Scientist: The target is a DUF6968 family protein from Burkholderiales: MPRTALRRIIAKRTYDLAAESGTGSRPVTLAISEPQREPGSGSYRCFYRIAGLQYPVLRYAAGADAVQALLLATVNAASLLYTSDEWKQGRLTQHGSRNLDLPAISRVFGEAVPDKTLELVV

The starting binder is a nanobody, numbered sequentially along its chain: EVQLVESGGGLVQPGGSLRLSCTASGMNFLTDGMGWYRQAPGNQRELAATIFNFLYKKYADSVKGRFTISRDKNTVYLQMNSLKPEDTAVYYCHLVKQGEYGTVTDYWGQGTQVTVSS

Here is the predicted structure of the unmutated complex.
């Protein structure tokens, strides 16, 4: 049975997605699950889900511990949102702003961002 | 379509160095993992090194301090220093591609022979 919903969600946020017609909006939901240790590898996995975009996302970030996995999941979710067609088209916002209030990595956005921004992510 | 193109193998004397590279097409370098596994004759394929995104690196205990994995977008490199005869193996580029619903698909390169012999 395929699973499309996260288990043990620890954080959620909703963004606004304007319709391509320009009238109305729909929610885009980011959910992050509790990081879990993978028994075989000893790595931690932190699953996250983005629902409401053209292409649904259910993925994980891997880390050496729960903190690293959680931070990387947040960074990866930001990367997927900021590189989405919906965001590039200006339709994806939080309270009317294209700033989605998530940590960003300069290489993801293809812009000259100070190296200190990258340090905050790790 | 996923394609993996490997290079860099060869014959080297003990104590020498080699650098492997692998370029993956059809991957998301922000979320997918890449790495190297190796298989010596008569042994199971084992992890040598892997990198998830640009930050999380994992090494087998037997290669820590001697091997360094790095990535530039969709190309992964394995710098192998202080090579020992026990490092002799076929080295396979490995891509861990994440699909919908948290599923993973493993893709493997053709393998490149590394031989450490006097």
């Amino acid at each position: 049975m395929p699973r499309t919903a996260l288990r043990r969600i620890i954080a959620k946020r909703t963004y606004d997605l304007a319709a391509e017609s320009g009238t109305g909006s729909r929610p885009v939901t980011l959910a992050i699950s509790e990081p879990q240790r993978e028994p075989g590898s000893g790595s931690y996995r932190c699953f996250y889900r983005i629902a409401g975009l053209q292409y649904p996302v259910l993925r994980y970030a891997a880390g050496a511990d729960a903190v690293q996995a959680l931070l990387l999941a947040t960074v990866n979710a930001a990367s997927l949102l900021y590189t989405s067609d919906e965001w590039k088209q200006g339709r994806l916002t939080q309270h009317g702003s294209r700033n989605l209030d998530l940590p960003a990595i300069s290489r993801v956005f293809g812009e000259a961002v100070p190296d200190k921004t990258l340090e905050l992510v790790v | 379509e996923v394609q993996l193109v490997e290079s860099g193998g060869g014959l080297v004397q003990p104590g020498g160095s080699l650098r492997l590279s692998c370029t993956a097409s059809g991957m998301n370098f922000l979320t997918d993992g890449m790495g190297w596994y190796r298989q010596a004759p008569g042994n199971q394929r084992e992890l040598a090194a892997t990198i998830f995104n640009f930050l999380y690196k994992k090494y087998a205990d037997s290669v820590k301090g001697r091997f360094t994995i790095s990535r530039d977008k969709n190309t992964v490199y394995l710098q192998m220093n202080s090579l020992k005869p026990e490092d002799t193996a076929v080295y396979y580029c490995h891509l861990v591609k994440q699909g919908e619903y948290g599923t993973v698909t493993d893709y493997w390169g053709q393998g490149t022979q590394v031989t450490v012999s006097s």

How does it sit on the target?

Colleague: It has no reliably predicted placement. All structures and outcomes here are computed from models of the interface rather than measured.

Scientist: Does the Gly102Ser mutant lose or gain predicted affinity?

Colleague: It loses predicted affinity. Serine adds a small polar side chain to CDR3, but neither version docks convincingly, so contacts can't explain the loss.

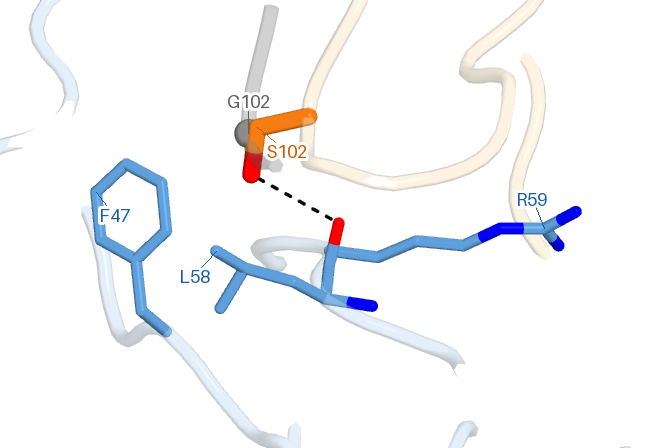
Gly102Ser, with the old residue gray, the new one orange, and target Phe47, Leu58 and Arg59 blue. Here and below, any dashes link polar atoms that lie close in one sampled model; the text goes by what most predictions agree on, which may be fewer bonds.

Scientist: Suppose Leu30Phe + Leu55Tyr + Tyr56Arg were present. Would we expect a poorer binder?

Colleague: Yes, a poorer one is predicted. Leucines in CDR1 and CDR2 become aromatic and CDR2 gains a positive charge, with no dependable pose to interpret.

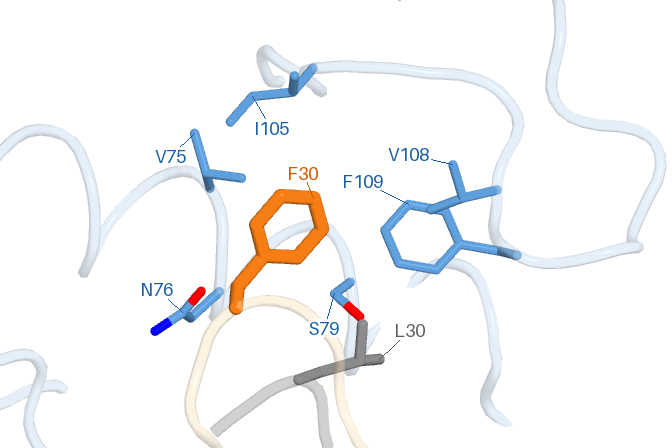
Leu30Phe, with target Asn76, Ser79, Val108 and Phe109.

Scientist: Assess whether Tyr56Met + Val96Thr damages modelled binding.

Colleague: It does; modelled binding suffers. CDR2 loses a ring and the base of CDR3 becomes more polar. Placement remains uncertain, as does the cause.

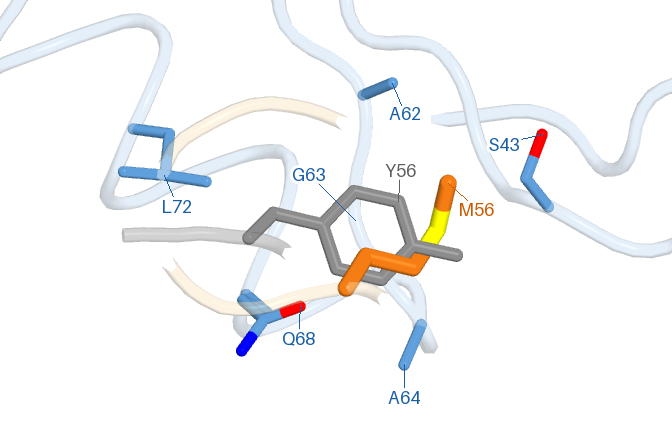
Tyr56Met, with target Ser43, Ala62, Gly63 and Ala64.

Scientist: How does Leu30Tyr + Phe54Tyr + Tyr56Leu affect computed affinity?

Colleague: Computed affinity decreases. Redistributing tyrosines across CDR1 and CDR2 yields no trustworthy interface to examine, and the starting design stays.

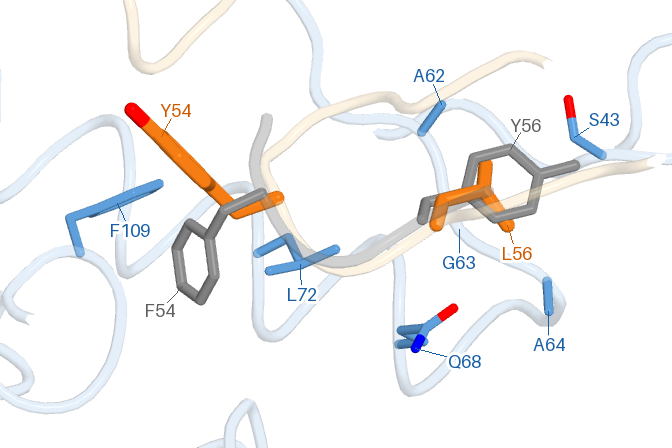
Tyr56Leu + Phe54Tyr, with target Ser43, Leu72 and Phe109.

Scientist: Does Glu100Trp weaken the predicted interaction?

Colleague: No, the predicted interaction tightens, making this the best design so far. A defined pose emerges, with CDR3's Trp100 lying against target Val57, Arg59 and Leu80 and forming a backbone hydrogen bond with target Leu58. The broad indole probably covers those nonpolar side chains and the arginine's flank better than glutamate can.

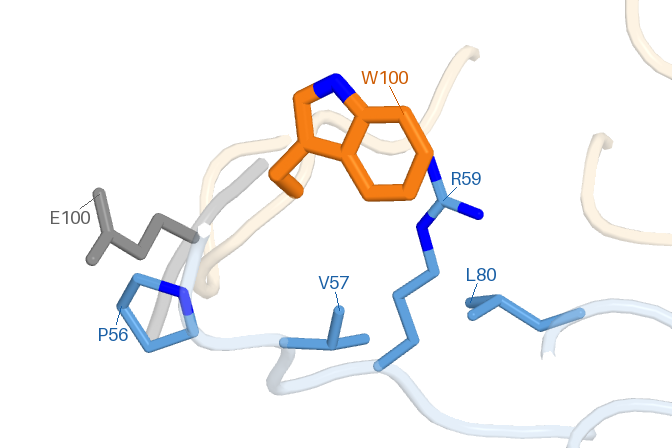
Glu100Trp, with target Val57, Arg59 and Leu80.

Scientist: Building on that, does Phe29Trp + Phe54Lys + Tyr56Phe lose or gain predicted affinity?

Colleague: It loses predicted affinity, and the pose becomes uncertain. Beforehand, CDR1's Phe29 touches target Val108, while CDR2's Phe54 meets target Ile105 and Val122, and Tyr56 hydrogen-bonds to target Ser43. Putting charge against nonpolar residues or removing the hydroxyl could hurt, but neither is isolated.

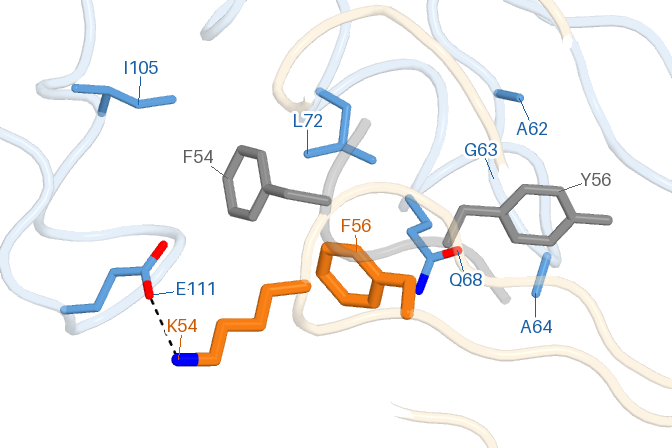
Tyr56Phe + Phe54Lys, with target Ala62, Leu72 and Ile105.

Scientist: With Leu30His + Leu55Thr, would we expect a poorer binder?

Colleague: Yes, a far poorer one is predicted, with no settled placement. Binder Leu30 rests on target Val108 and Phe109, and binder Leu55 on target Leu72. More polar replacements plausibly suit these hydrophobic surfaces less well.

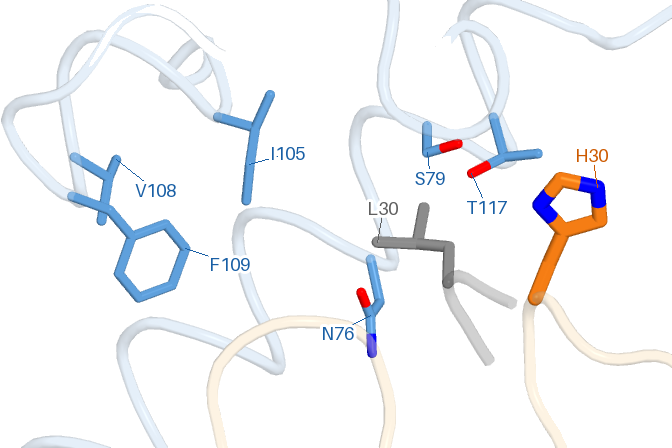
Leu30His, with target Ile105, Val108 and Phe109.

Scientist: Assess whether Asn53Ser + Leu55Phe + Trp100Asp damages modelled binding.

Colleague: It does; modelled binding suffers greatly, and no reliable pose remains. The mutant shortens Asn53, which hydrogen-bonds to target Ala62's backbone, enlarges the side chain against target Leu72, and swaps the indole for an acid. That swap is a likely contributor, given the earlier comparison with glutamate.

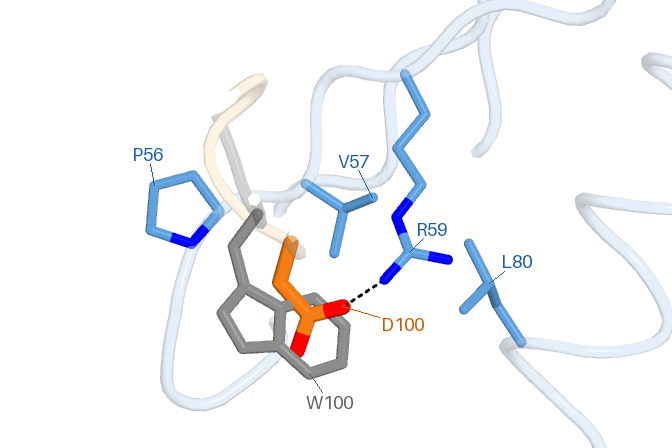
Trp100Asp, with target Val57, Arg59 and Leu80.

Scientist: Evaluate the effect of Phe52Glu + Val104Asp on computed affinity.

Colleague: Computed affinity increases, and both substitutions carry forward. In CDR3, Val104 has no consistent partner, whereas Asp104 forms a salt bridge with target Arg45 and both touches and hydrogen-bonds to target Tyr60. In CDR2, Phe52 lies against target Tyr60 and Ala62, while Glu52 only grazes the alanine. The aspartate's gains may outweigh that lost packing.

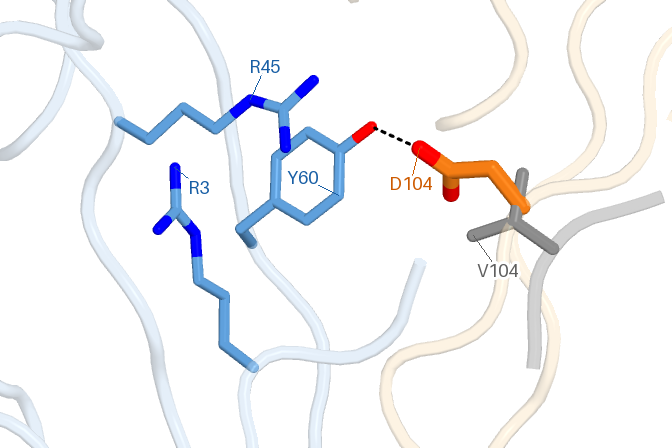
Val104Asp, with target Arg3, Arg45 and Tyr60.

Scientist: Does Leu30Trp + Thr31Gln + Tyr56Leu weaken the predicted interaction?

Colleague: Yes, the predicted interaction weakens, and the binder moves. Trp30 keeps leucine's contact with target Ile105 but loses target Leu118. Gln31 stays against target Asn76 and adds hydrogen bonds to target Tyr48 and Arg59. However, Leu56 gives up the bond to target Ser43 and contact with target Ala62, and Asp104 stops resting on target Tyr60. The new bonds apparently don't compensate.

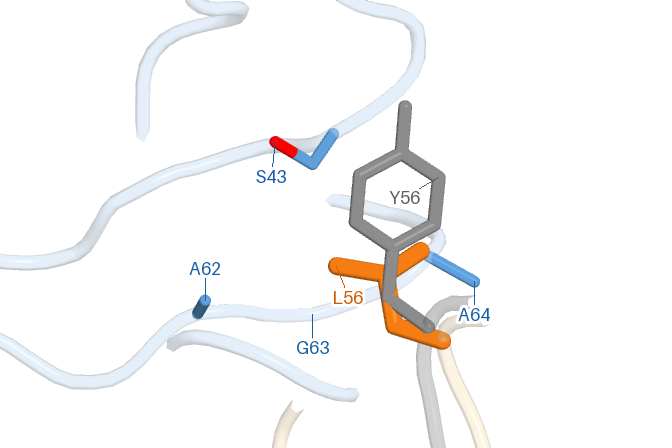
Tyr56Leu, with the old binder laid onto the new pose, and target Ser43, Ala62, Gly63 and Ala64.

Scientist: Does Gln98Pro + Gly102Pro lose or gain predicted affinity?

Colleague: It loses a great deal of predicted affinity, along with any clear pose. Both original CDR3 residues grip a target strand: Gln98 hydrogen-bonds to target Arg59 and Tyr60, and Gly102 pairs backbones with target Leu58. Proline lacks an amide hydrogen and restricts the backbone, which probably disrupts this arrangement.

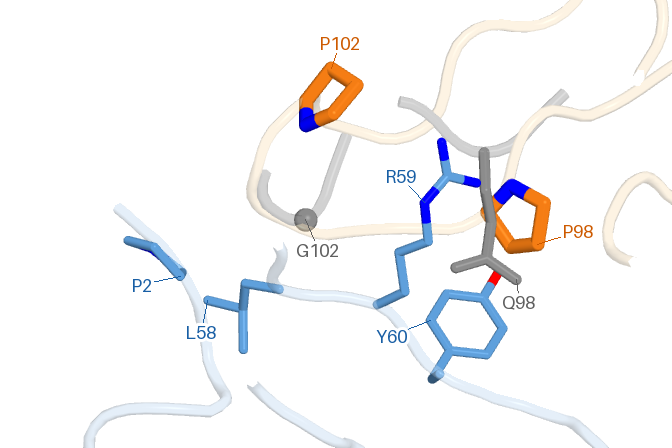
Gln98Pro + Gly102Pro, with target Leu58, Arg59 and Tyr60.

Scientist: Suppose Asn28Phe + Leu30Phe + Tyr101Asp were present. Would we expect a poorer binder?

Colleague: No, a better one is predicted, and it becomes the best design so far. The pose shifts, taking binder position 30 from target Ile105 and Leu118 to target Ser79 and Val108. Binder Asn53 trades its contacts for a hydrogen bond to target Asn76. Position 28 has no steady partner either way, and CDR3's Asp101 merely brushes target Leu58, where tyrosine covers target Pro56 and Leu58. These contacts don't clearly explain the gain.

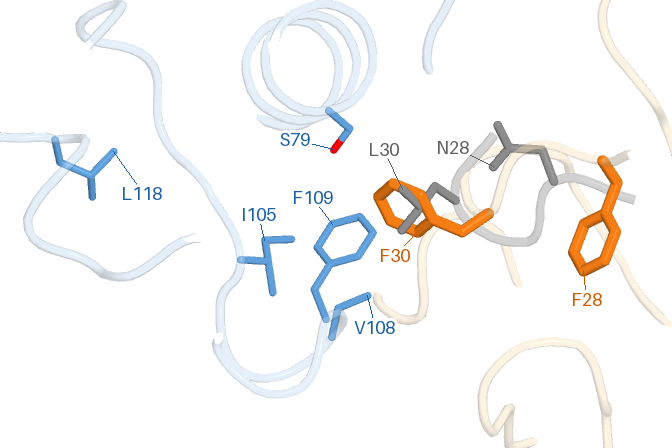
Leu30Phe + Asn28Phe, with target Ser79, Ile105, Val108 and Leu118.

Scientist: Assess whether Tyr56Glu damages modelled binding.

Colleague: It does; modelled binding suffers. Glutamate keeps the hydrogen bond to target Ser43 and contact with target Gly63 and Ala64, but loses target Ala62. The binder shifts, restoring some of Asn53's earlier contacts while Phe30 loses its packing and Thr31 its bond to target Arg59. This lone substitution suggests the ring matters beyond the hydrogen bond.

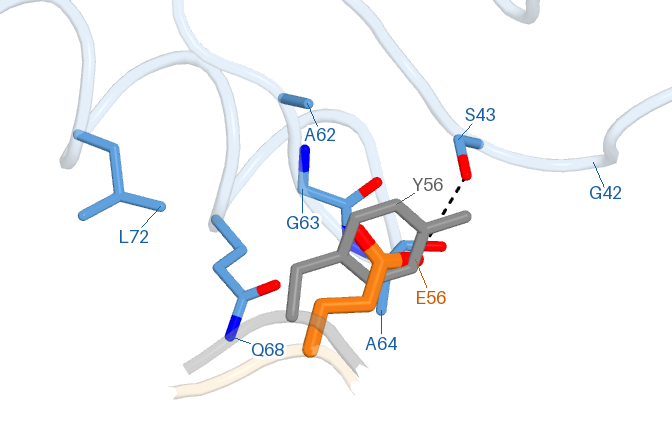
Tyr56Glu, with target Ser43, Ala62, Gly63 and Ala64.

Scientist: What does Thr31Arg + Asn53His + Gly102Leu do to computed affinity?

Colleague: Computed affinity decreases sharply, and docking becomes unreliable. The original residues hydrogen-bond to target Arg59, Asn76 and Leu58, respectively. Bulkier replacements may crowd these sites, and Arg31 may repel target Arg59, though the effects can't be separated.

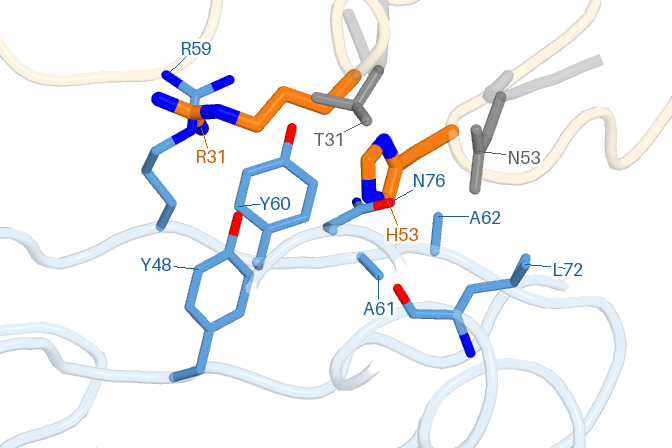
Asn53His + Thr31Arg, with the mutant laid onto the earlier design's pose, and target Arg59, Leu72 and Asn76.

Scientist: Does Phe30His + Lys58Tyr weaken the predicted interaction?

Colleague: Yes, it weakens the predicted interaction. In a shifted pose, binder position 30 leaves target Ser79 and Val108 for target Glu119 and Val121. CDR2's Tyr58 loses lysine's faint contact with target Ser41 through Ser43. Binder Met27 and Phe28 pick up target Leu120 and Val121, but binder Thr31, Phe54 and Leu55 lose packing on target Asn76, Val108 and Leu72, which may cost more.

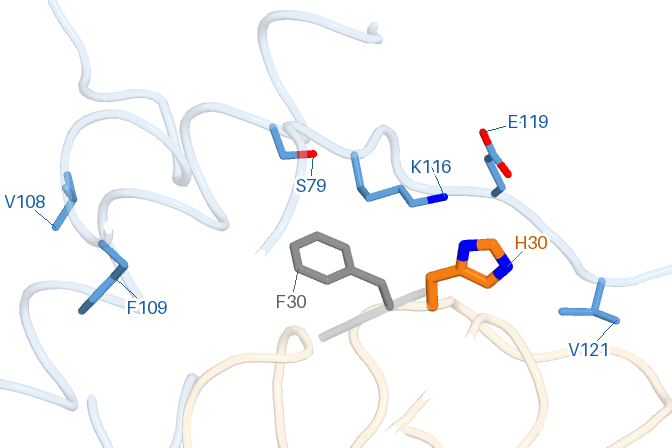
Phe30His, with target Ser79, Val108, Glu119 and Val121.

Scientist: Does Phe30Leu + Leu55Ile lose or gain predicted affinity?

Colleague: It gains predicted affinity, and both are kept. Ile55 retains target Leu72 and also reaches target Ile105 and Phe109, so its branching may fit this hydrophobic patch better. The restored Leu30 exchanges target Ser79 and Val108 for packing and a backbone hydrogen bond with target Thr117. Binder Asn53 also regains target Leu72, and binder Lys58 bonds to target Ser41's backbone. Neither substitution can take sole credit.

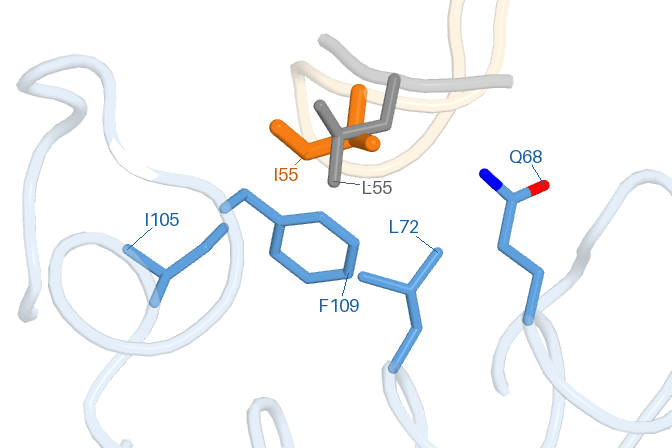
Leu55Ile, with target Leu72, Ile105 and Phe109.

Scientist: Which design is best overall?

Colleague: That one, carrying Asn28Phe + Phe52Glu + Leu55Ile + Glu100Trp + Tyr101Asp + Val104Asp. It is predicted to bind far better than the start, with moderate confidence in its interface: EVQLVESGGGLVQPGGSLRLSCTASGMFFLTDGMGWYRQAPGNQRELAATIENFIYKKYADSVKGRFTISRDKNTVYLQMNSLKPEDTAVYYCHLVKQGWDGTDTDYWGQGTQVTVSS

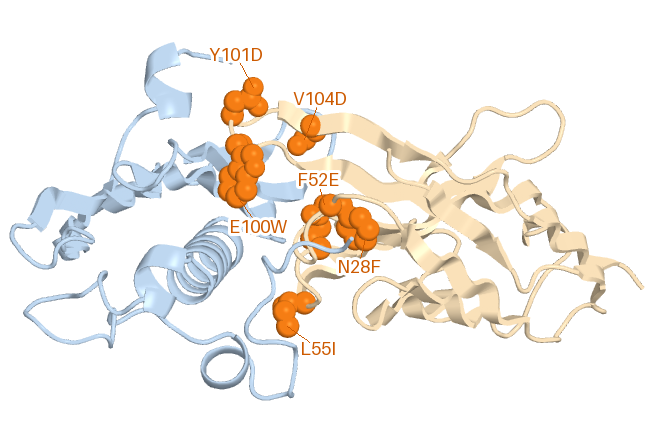
The whole final complex, with the target pale blue, the binder pale orange and side chains differing from the start as orange spheres.

Scientist: What does this target want from a binder?

Colleague: The predictions favor a CDR3 running along the target strand from Val57 to Tyr60. The clearest evidence is for a large aromatic, tryptophan, at binder position 100. Binder Gln98 and Gly102 supply hydrogen bonds to the strand's backbone, and an acid at 104 pairs with target Arg45.

In CDR2, they favor tyrosine at 56 for both packing and hydrogen bonding, a branched hydrophobic residue at 55 against the target's helices, and a compact amide at 53 for target Asn76. In CDR1, Thr31 and Asp32 engage target Arg59, while hydrophobic Phe28, Phe29 and Leu30 lie along the target's tail, although this loop's partners vary between poses.

They disfavor acids at binder positions 56 and 100. On the weaker evidence of combined substitutions, they also argue against prolines at 98 and 102, polar replacements at 30, 54 and 55, and extra bulk at 31, 53 and 102.